An arginine on a loop of the target sits among acidic side chains of the binder, at a site otherwise formed largely by a helix rich in arginine and alanine. The target is an integration host factor-like helix-two turn-helix domain-containing protein from Collinsella intestinalis, and the binder is a 79-residue minibinder. No design here has been made or tested, so all structures and binding effects are computed.

Target sequence: MAGEPAGGLPPMTEEQRREALEKARAARAAAKEARLMLSRGEVDPIDVLQDPEGPFARLRVRSFLTAIPGVGTLIAYRLMDAAGISQNKKVGGLGCRQREALTTKLKTVAGR

Starting binder: MLLEELKELAKEYEQSGEMSMEEAKRRAKKILDDNGVEYGEDIDEVKSPQGMLILILQMIELVEEGKPDEIKYDLPFPQ

Here is the predicted structure of the unmutated complex.
Amino acid sequence: MAGEPAGGLPPMTEEQRREALEKARAARAAAKEARLMLSRGEVDPIDVLQDPEGPFARLRVRSFLTAIPGVGTLIAYRLMDAAGISQNKKVGGLGCRQREALTTKLKTVAGR
Amino acid sequence: MLLEELKELAKEYEQSGEMSMEEAKRRAKKILDDNGVEYGEDIDEVKSPQGMLILILQMIELVEEGKPDEIKYDLPFPQ
């Protein structure tokens, strides 16, 4: 019955669209849970930086930082700038020098 | 309004065939900016037309759920 529209982008099938949206919802839920753990003090952000393979690896560094109590948008930008971390970087993609620099800065901000 | 503008963008992008992915990115950012909605870096990182459509559809879902403030967080997309 339904054919593909002529002259448009090749559309996703309804099933492909549904599957893609379901995967996206699951990933967003996992990321939200990770941010909530940080905001509630249930995980130490220093430990996150030392073990980048868990549920925090896909968070953008900005999202990770701003989830930490007491770290707002301005502080997060300053921390990233000082550590040489681009605004689009994800936690799992940080290099070892960037992790070390950010760890040091976070300990200073948190009074540790 | 934000929801209607995003729905119109999705419709036009999916049906037009003449709107490039880069134009869709620009228009999505403009809609969000005009409505005071903060967004993250995912719009700039998407590399496929299907991924861009999925990003727009997620924004629509979040707005429909009353959660436009979550658009600023990670929005996954197909490679």
């Amino acid at each position: 019955m339904a054919g593909e529209p002529a002259g448009g982008l090749p559309p996703m099938t309804e099933e492909q669209r549904r599957e893609a949206l379901e995967k996206a919802r699951a990933a967003r839920a996992a990321a939200k849970e990770a941010r909530l753990m940080l905001s509630r003090g249930e995980v130490d952000p220093i430990d996150v930086l030392q073990d980048p393979e868990g549920p925090f690896a896909r968070l953008r560094v900005r999202s990770f930082l701003t989830a930490i109590p007491g770290v707002g948008t301005l502080i997060a930008y300053r921390l990233m700038d000082a550590a040489g971390i681009s605004q689009n970087k994800k936690v799992g993609g940080l290099g070892c020098r960037q992790r070390e620099a950010l760890t040091t800065k976070l300990k200073t901000v948190a009074g540790r | 309004m934000l929801l209607e503008e995003l729905k119109e963008l999705a419709k036009e992008y999916e049906q037009s065939g003449e709107m490039s992915m880069e134009e869709a990115k620009r228009r999505a950012k403009k809609i969000l900016d005009d409505n005071g909605v903060e967004y993250g870096e995912d719009i700039d990182e998407v590399k496929s037309p299907q991924g861009m459509l999925i990003l727009i559809l997620q924004m629509i879902e979040l707005v429909e759920e009353g959660k436009p403030d979550e658009i600023k967080y990670d929005l996954p997309f197909p490679q």

That arginine is the target's Arg60, initially paired with binder Asp42, Glu45 and Asp74. Nearby, the binder's fourth helix lies along the target's Arg17 to Arg28. Each step changes the binder and is compared with the working design, meaning the best so far.

With p.Tyr13Val, p.Glu14Asp and p.Gln50Gly in place, the binder is predicted to outbind the starting design. Asp14 keeps the salt bridge to target Arg17, while Val13 and Gly50 only graze the target where their predecessors packed against Leu9 and Met12. Binder Ile54 gains contact with Arg17, so smaller side chains may let the fourth helix settle differently, though no single change can be credited. All three enter the working design.

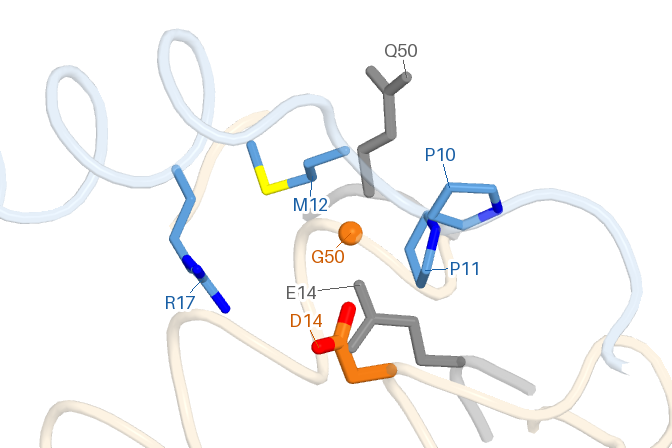
p.Glu14Asp and p.Gln50Gly near target Pro11, Met12 and Arg17, with old side chains gray, new ones orange and target residues blue. Dashes in these pictures mark polar contacts in a single prediction; the description keeps to bonds found in a majority of the models.

Upon p.Glu70Gln, p.Lys72Pro and p.Tyr73Phe, the modelled complex forms far less readily. No reliable placement emerges, so only the old contacts offer clues. Glutamine lacks the charge that paired Glu70 with target Lys32, and proline could distort the backbone where Lys72 hydrogen-bonds to target Arg62. Phenylalanine keeps the ring that lay against target Arg35. The changes are dropped.

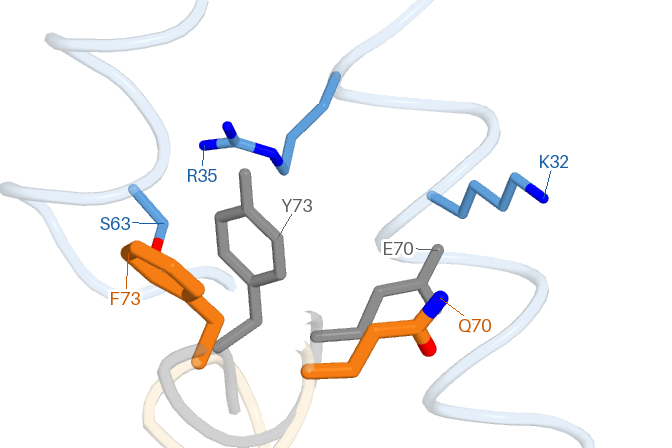
p.Tyr73Phe and p.Glu70Gln with target Lys32, Arg35 and Ser63.

According to the prediction, p.Glu18Arg and p.Glu61Val make the binder much worse at holding the target. Its position becomes uncertain. Glu18 had no stable contact, whereas Glu61, on the fourth helix, bridged target Arg25 and Arg28. Valine cannot form those salt bridges, making it the likelier cause, although extra positive charge may also hurt. Neither is kept.

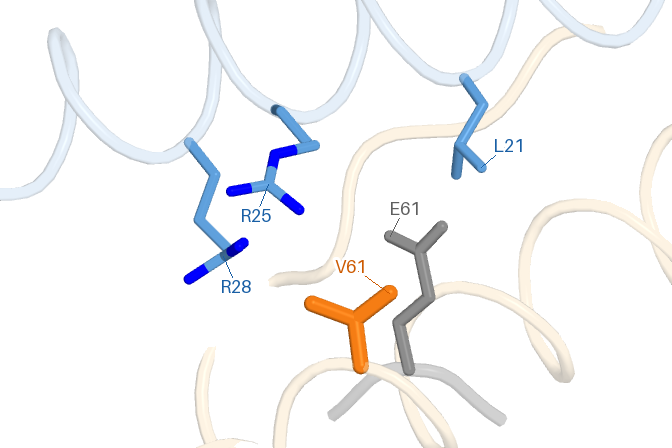
p.Glu61Val with target Leu21, Arg25 and Arg28.

With p.Asp42Ser, p.Gln58Arg and p.Glu61Asp in place, computed binding is far weaker than for the working design. Again the arrangement is unresolved. Serine removes a charge partner of target Arg60, and arginine puts positive charge where Gln58 hydrogen-bonded to target Arg28. Asp61 remains acidic but, one carbon shorter, may not reach Arg25 and Arg28. The set is discarded.

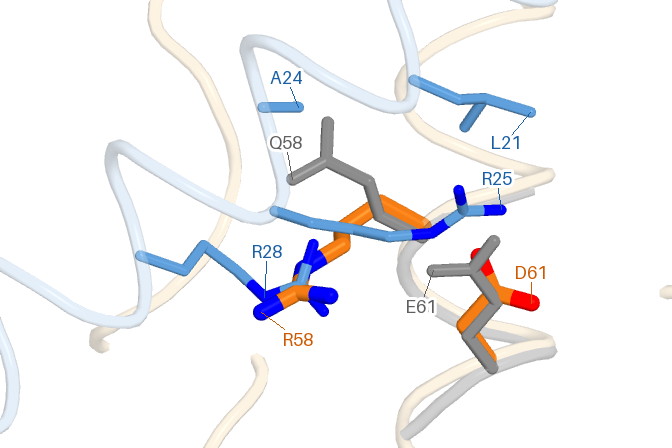
p.Gln58Arg and p.Glu61Asp, overlaid on the earlier design's pose, with target Ala24, Arg25 and Arg28.

With p.Gly17Ile, p.Asp42Tyr and p.Tyr73Asp installed, the design is expected to prove a roughly equivalent binder. Ile17 brushes target Gly7, as the glycine did. Tyr42 gives up the salt bridge to target Arg60, and Asp73 loses the packing on target Arg35. Both contacts therefore seem dispensable in this combination, perhaps because Arg60 has other acidic partners and the net charge is preserved. The working design stays.

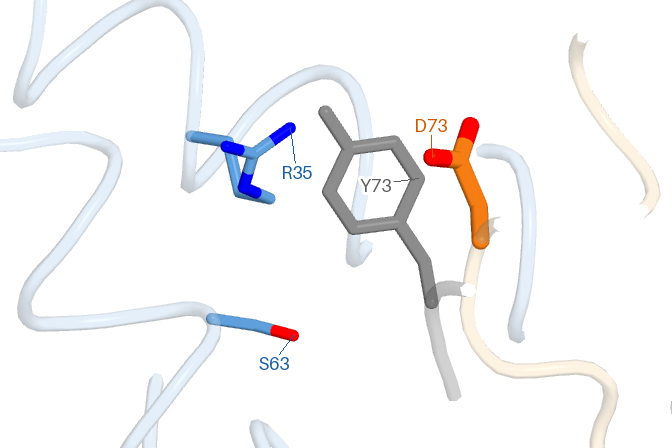
p.Tyr73Asp with target Arg35 and Ser63.

With p.Gly17Glu, p.Tyr73Ser and p.Pro78Trp in place, the modelled binder appears to underperform the working design badly. Neither Glu17 nor Ser73 holds a contact, and Trp78 lies on target Lys23 and Ala24, whereas the proline lay on Ala20. Binder Ile54 also leaves target Arg17. Since losing the ring at 73 was just tolerated, suspicion falls on the bulky tryptophan, which may disturb the fit. None is retained.

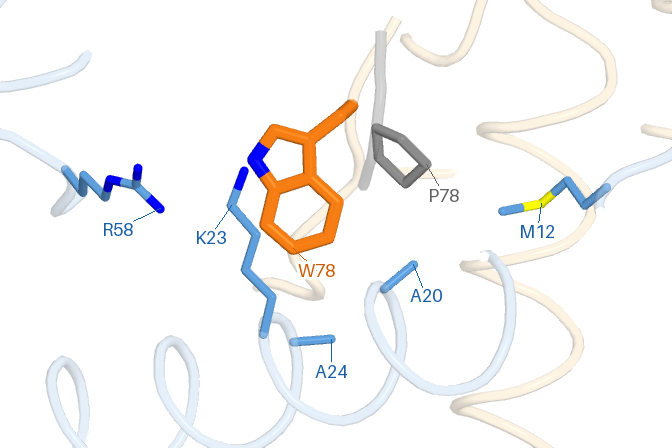
p.Pro78Trp with target Ala20, Lys23 and Ala24.

Upon p.Asp42Ala and p.Glu61Ala, the complex is predicted to form far less readily. Ala42 hardly reaches target Arg60, and Ala61 loses target Arg25 and Arg28 altogether. The bridge from position 42 was expendable earlier, so position 61 probably accounts for more of the loss. Both are rejected.

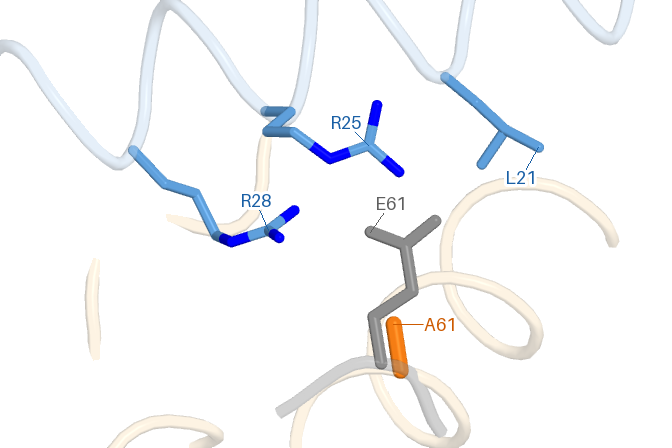
p.Glu61Ala with target Leu21, Arg25 and Arg28.

According to the prediction, p.Gln15Arg and p.Asp74Glu make the binder better at holding the target. Position 15 has no lasting contact before or after. In the binder's last loop, Asp74 engaged only target Arg60. Glu74 keeps the packing and the hydrogen bond to that residue's backbone, moves its salt bridge to target Arg35, packs against Leu59 and hydrogen-bonds to Ser63. Its longer reach plausibly explains the gain, though it is not tried alone. Both changes join the working design.

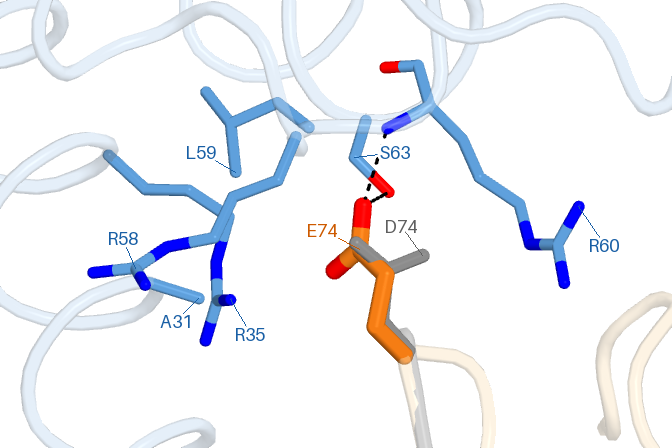
p.Asp74Glu with target Arg35, Leu59, Arg60 and Ser63.

With p.Asp42Asn and p.Glu61Ala in place, predicted binding is much weaker than for the new working design. Asparagine resembles aspartate in shape but forms no salt bridge with target Arg60, and Ala61 again lets go of Arg25 and Arg28. The binder shifts, and its Glu45 loses a hydrogen bond to target Asn88, suggesting that these charges help position the whole interface. The pair is set aside.

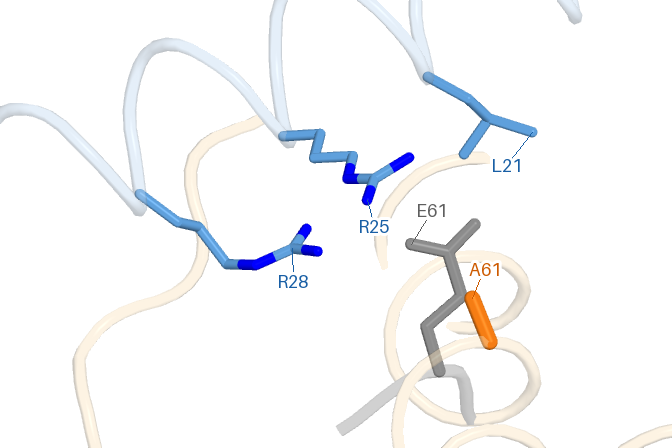
p.Glu61Ala beside target Leu21, Arg25 and Arg28.

With p.Ile54Tyr, p.Glu61Met and p.Leu62Glu installed, the design is expected to prove a far inferior binder. The model cannot place it with confidence. Ile54 fitted among target Met12, Arg17, Ala20 and Leu21, where tyrosine may be too large. Methionine offers length without the charge of Glu61, and an acid replacing Leu62, at the fringe of target Arg28, does not rescue the combination. All are dropped.

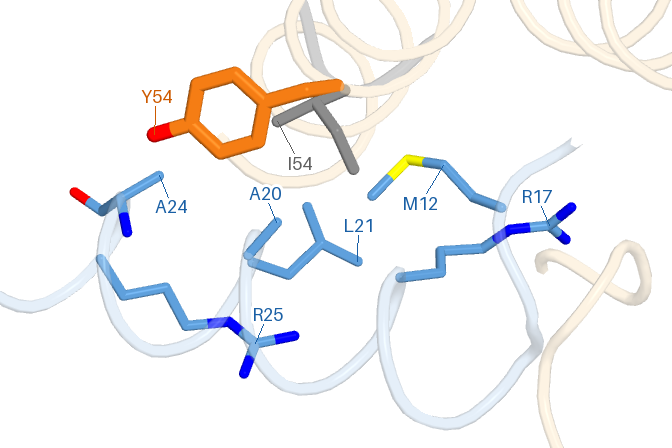
p.Ile54Tyr, overlaid on the earlier design's pose, with target Met12, Arg17, Ala20 and Leu21.

With p.Leu57Met and p.Tyr73Arg in place, the modelled binder appears to underperform the working design. Met57 packs on target Arg17 and Leu21 just as leucine did. Arg73 still lies against target Arg35 but now brings like charges together, so repulsion is the more evident explanation. Neither is carried forward.

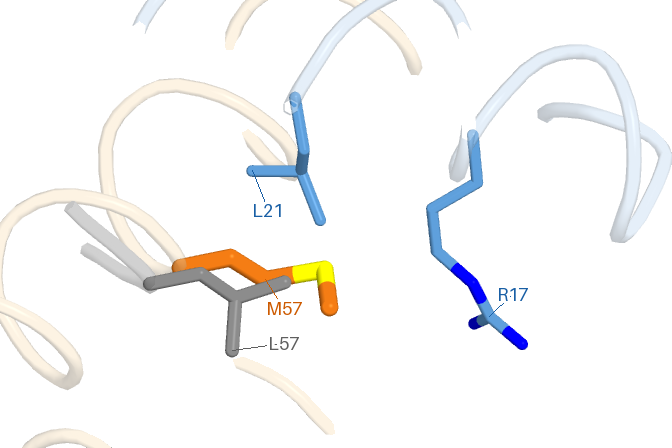
p.Leu57Met with target Arg17 and Leu21.

Upon p.Leu57Phe, p.Glu61Thr and p.Tyr73Phe, the computed complex forms far less readily. It has no dependable geometry. Threonine cannot replace the salt bridges to target Arg25 and Arg28, and a rigid ring at 57 may crowd target Arg17 and Leu21. The effect of Phe73, by target Arg35, cannot be separated from these. The working design is unchanged.

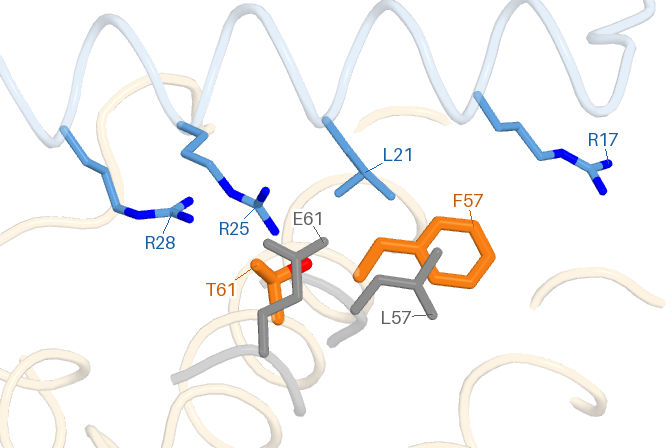
p.Leu57Phe and p.Glu61Thr with target Arg17, Leu21, Arg25 and Arg28.

According to the prediction, p.Gly50Val and p.Ile54Val make the binder much worse at holding the target. Val50 gains packing on target Met12, but Val54 retains only Leu21, losing Met12, Arg17 and Ala20. The missing methyl group may leave this patch underfilled, or the added bulk at 50 may prop the helix away. Both are discarded.

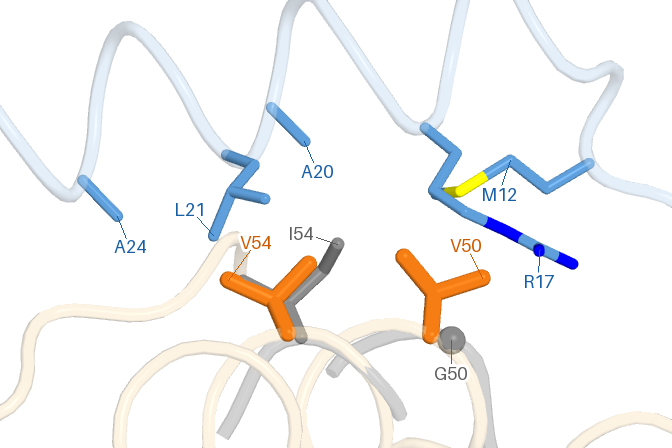
p.Ile54Val and p.Gly50Val with target Met12, Arg17, Ala20 and Leu21.

With p.Glu41Asp and p.Pro78Asn in place, predicted binding is far weaker than for the working design. Glu41, on the third helix, now bridges target Arg60 and Arg62 and packs on Gln87 and Asn88. The shorter Asp41 keeps only Arg62 and Asn88, while polar Asn78 abandons the proline's packing on target Met12 and Ala20. Either loss could matter, and neither change is kept.

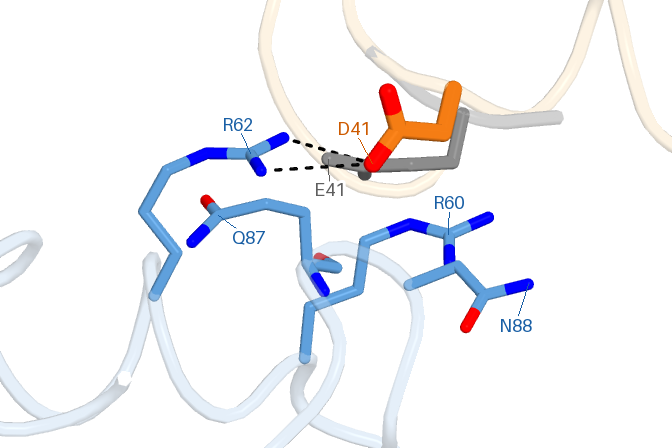
p.Glu41Asp with target Arg60, Arg62, Gln87 and Asn88.

With p.Glu41Tyr, p.Glu74Met and p.Pro76Ile installed, the design is expected to prove a markedly inferior binder. Tyr41 rests on target Arg62 and Gln87 without salt bridges. Met74 loses the network around target Arg35, Arg60 and Ser63, and Ile76 leaves the proline's seat on target Ala24, Ala27 and Arg28. The binder shifts, probably because several anchors go at once. The set is rejected.

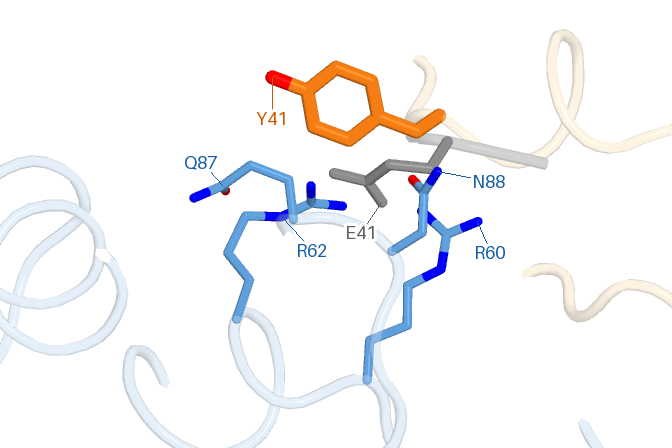
p.Glu41Tyr with target Arg60, Arg62, Gln87 and Asn88.

With p.Gly40Trp, p.Glu61Asp and p.Glu70Trp in place, the modelled binder appears to fall far short of the working design. No credible docking results. Tryptophan adds bulk where Gly40 skimmed target Arg62 and removes the charge that paired Glu70 with target Lys32, while Asp61 again shortens the reach toward Arg25 and Arg28. These changes are dropped too.

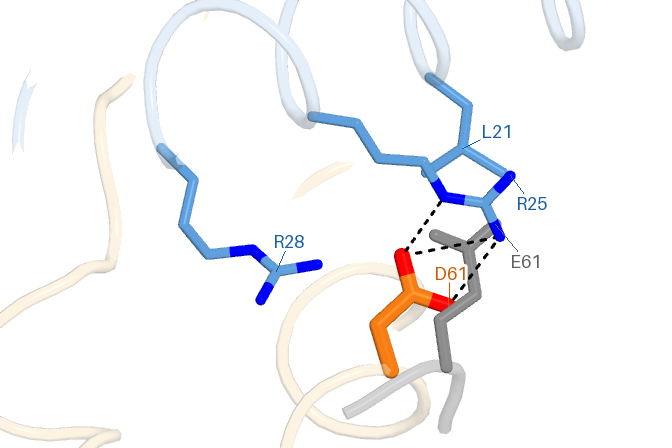
p.Glu61Asp with target Leu21, Arg25 and Arg28.

The best design overall carries p.Tyr13Val, p.Glu14Asp, p.Gln15Arg, p.Gln50Gly and p.Asp74Glu. It is predicted to bind far better than the start, with a confidently modelled interface.

Final binder: MLLEELKELAKEVDRSGEMSMEEAKRRAKKILDDNGVEYGEDIDEVKSPGGMLILILQMIELVEEGKPDEIKYELPFPQ

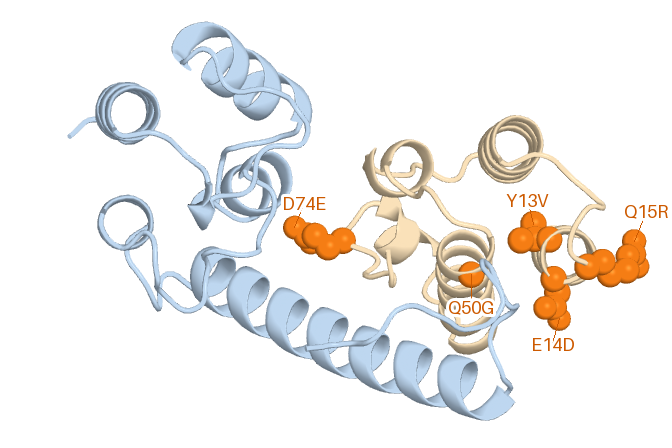
The whole final complex, with the target pale blue, the binder pale orange and side chains that differ from the start as orange spheres.

For this positively charged site, the predictions favor acids with enough reach: binder Glu61 for target Arg25 and Arg28, Glu74 for Arg35 and the Arg60 loop, and Glu41 for Arg60 and Arg62. Every variant replacing Glu61 fares far worse, even with aspartate, although each carries other changes too. Binder Asp14, Glu45 and Glu70 add pairings with target Arg17, Arg60 and Lys32, while Asp42 and Tyr73 seem more negotiable.

Alongside those charges, the predictions favor closely fitted nonpolar side chains: binder Ile54 and Leu57 around target Leu21, Pro76 and Pro78 against the helix's alanines, and little bulk at 50. They argue against shortening or neutralizing the main glutamates, resizing Ile54, replacing those prolines, and placing positive charge beside target Arg28 or Arg35.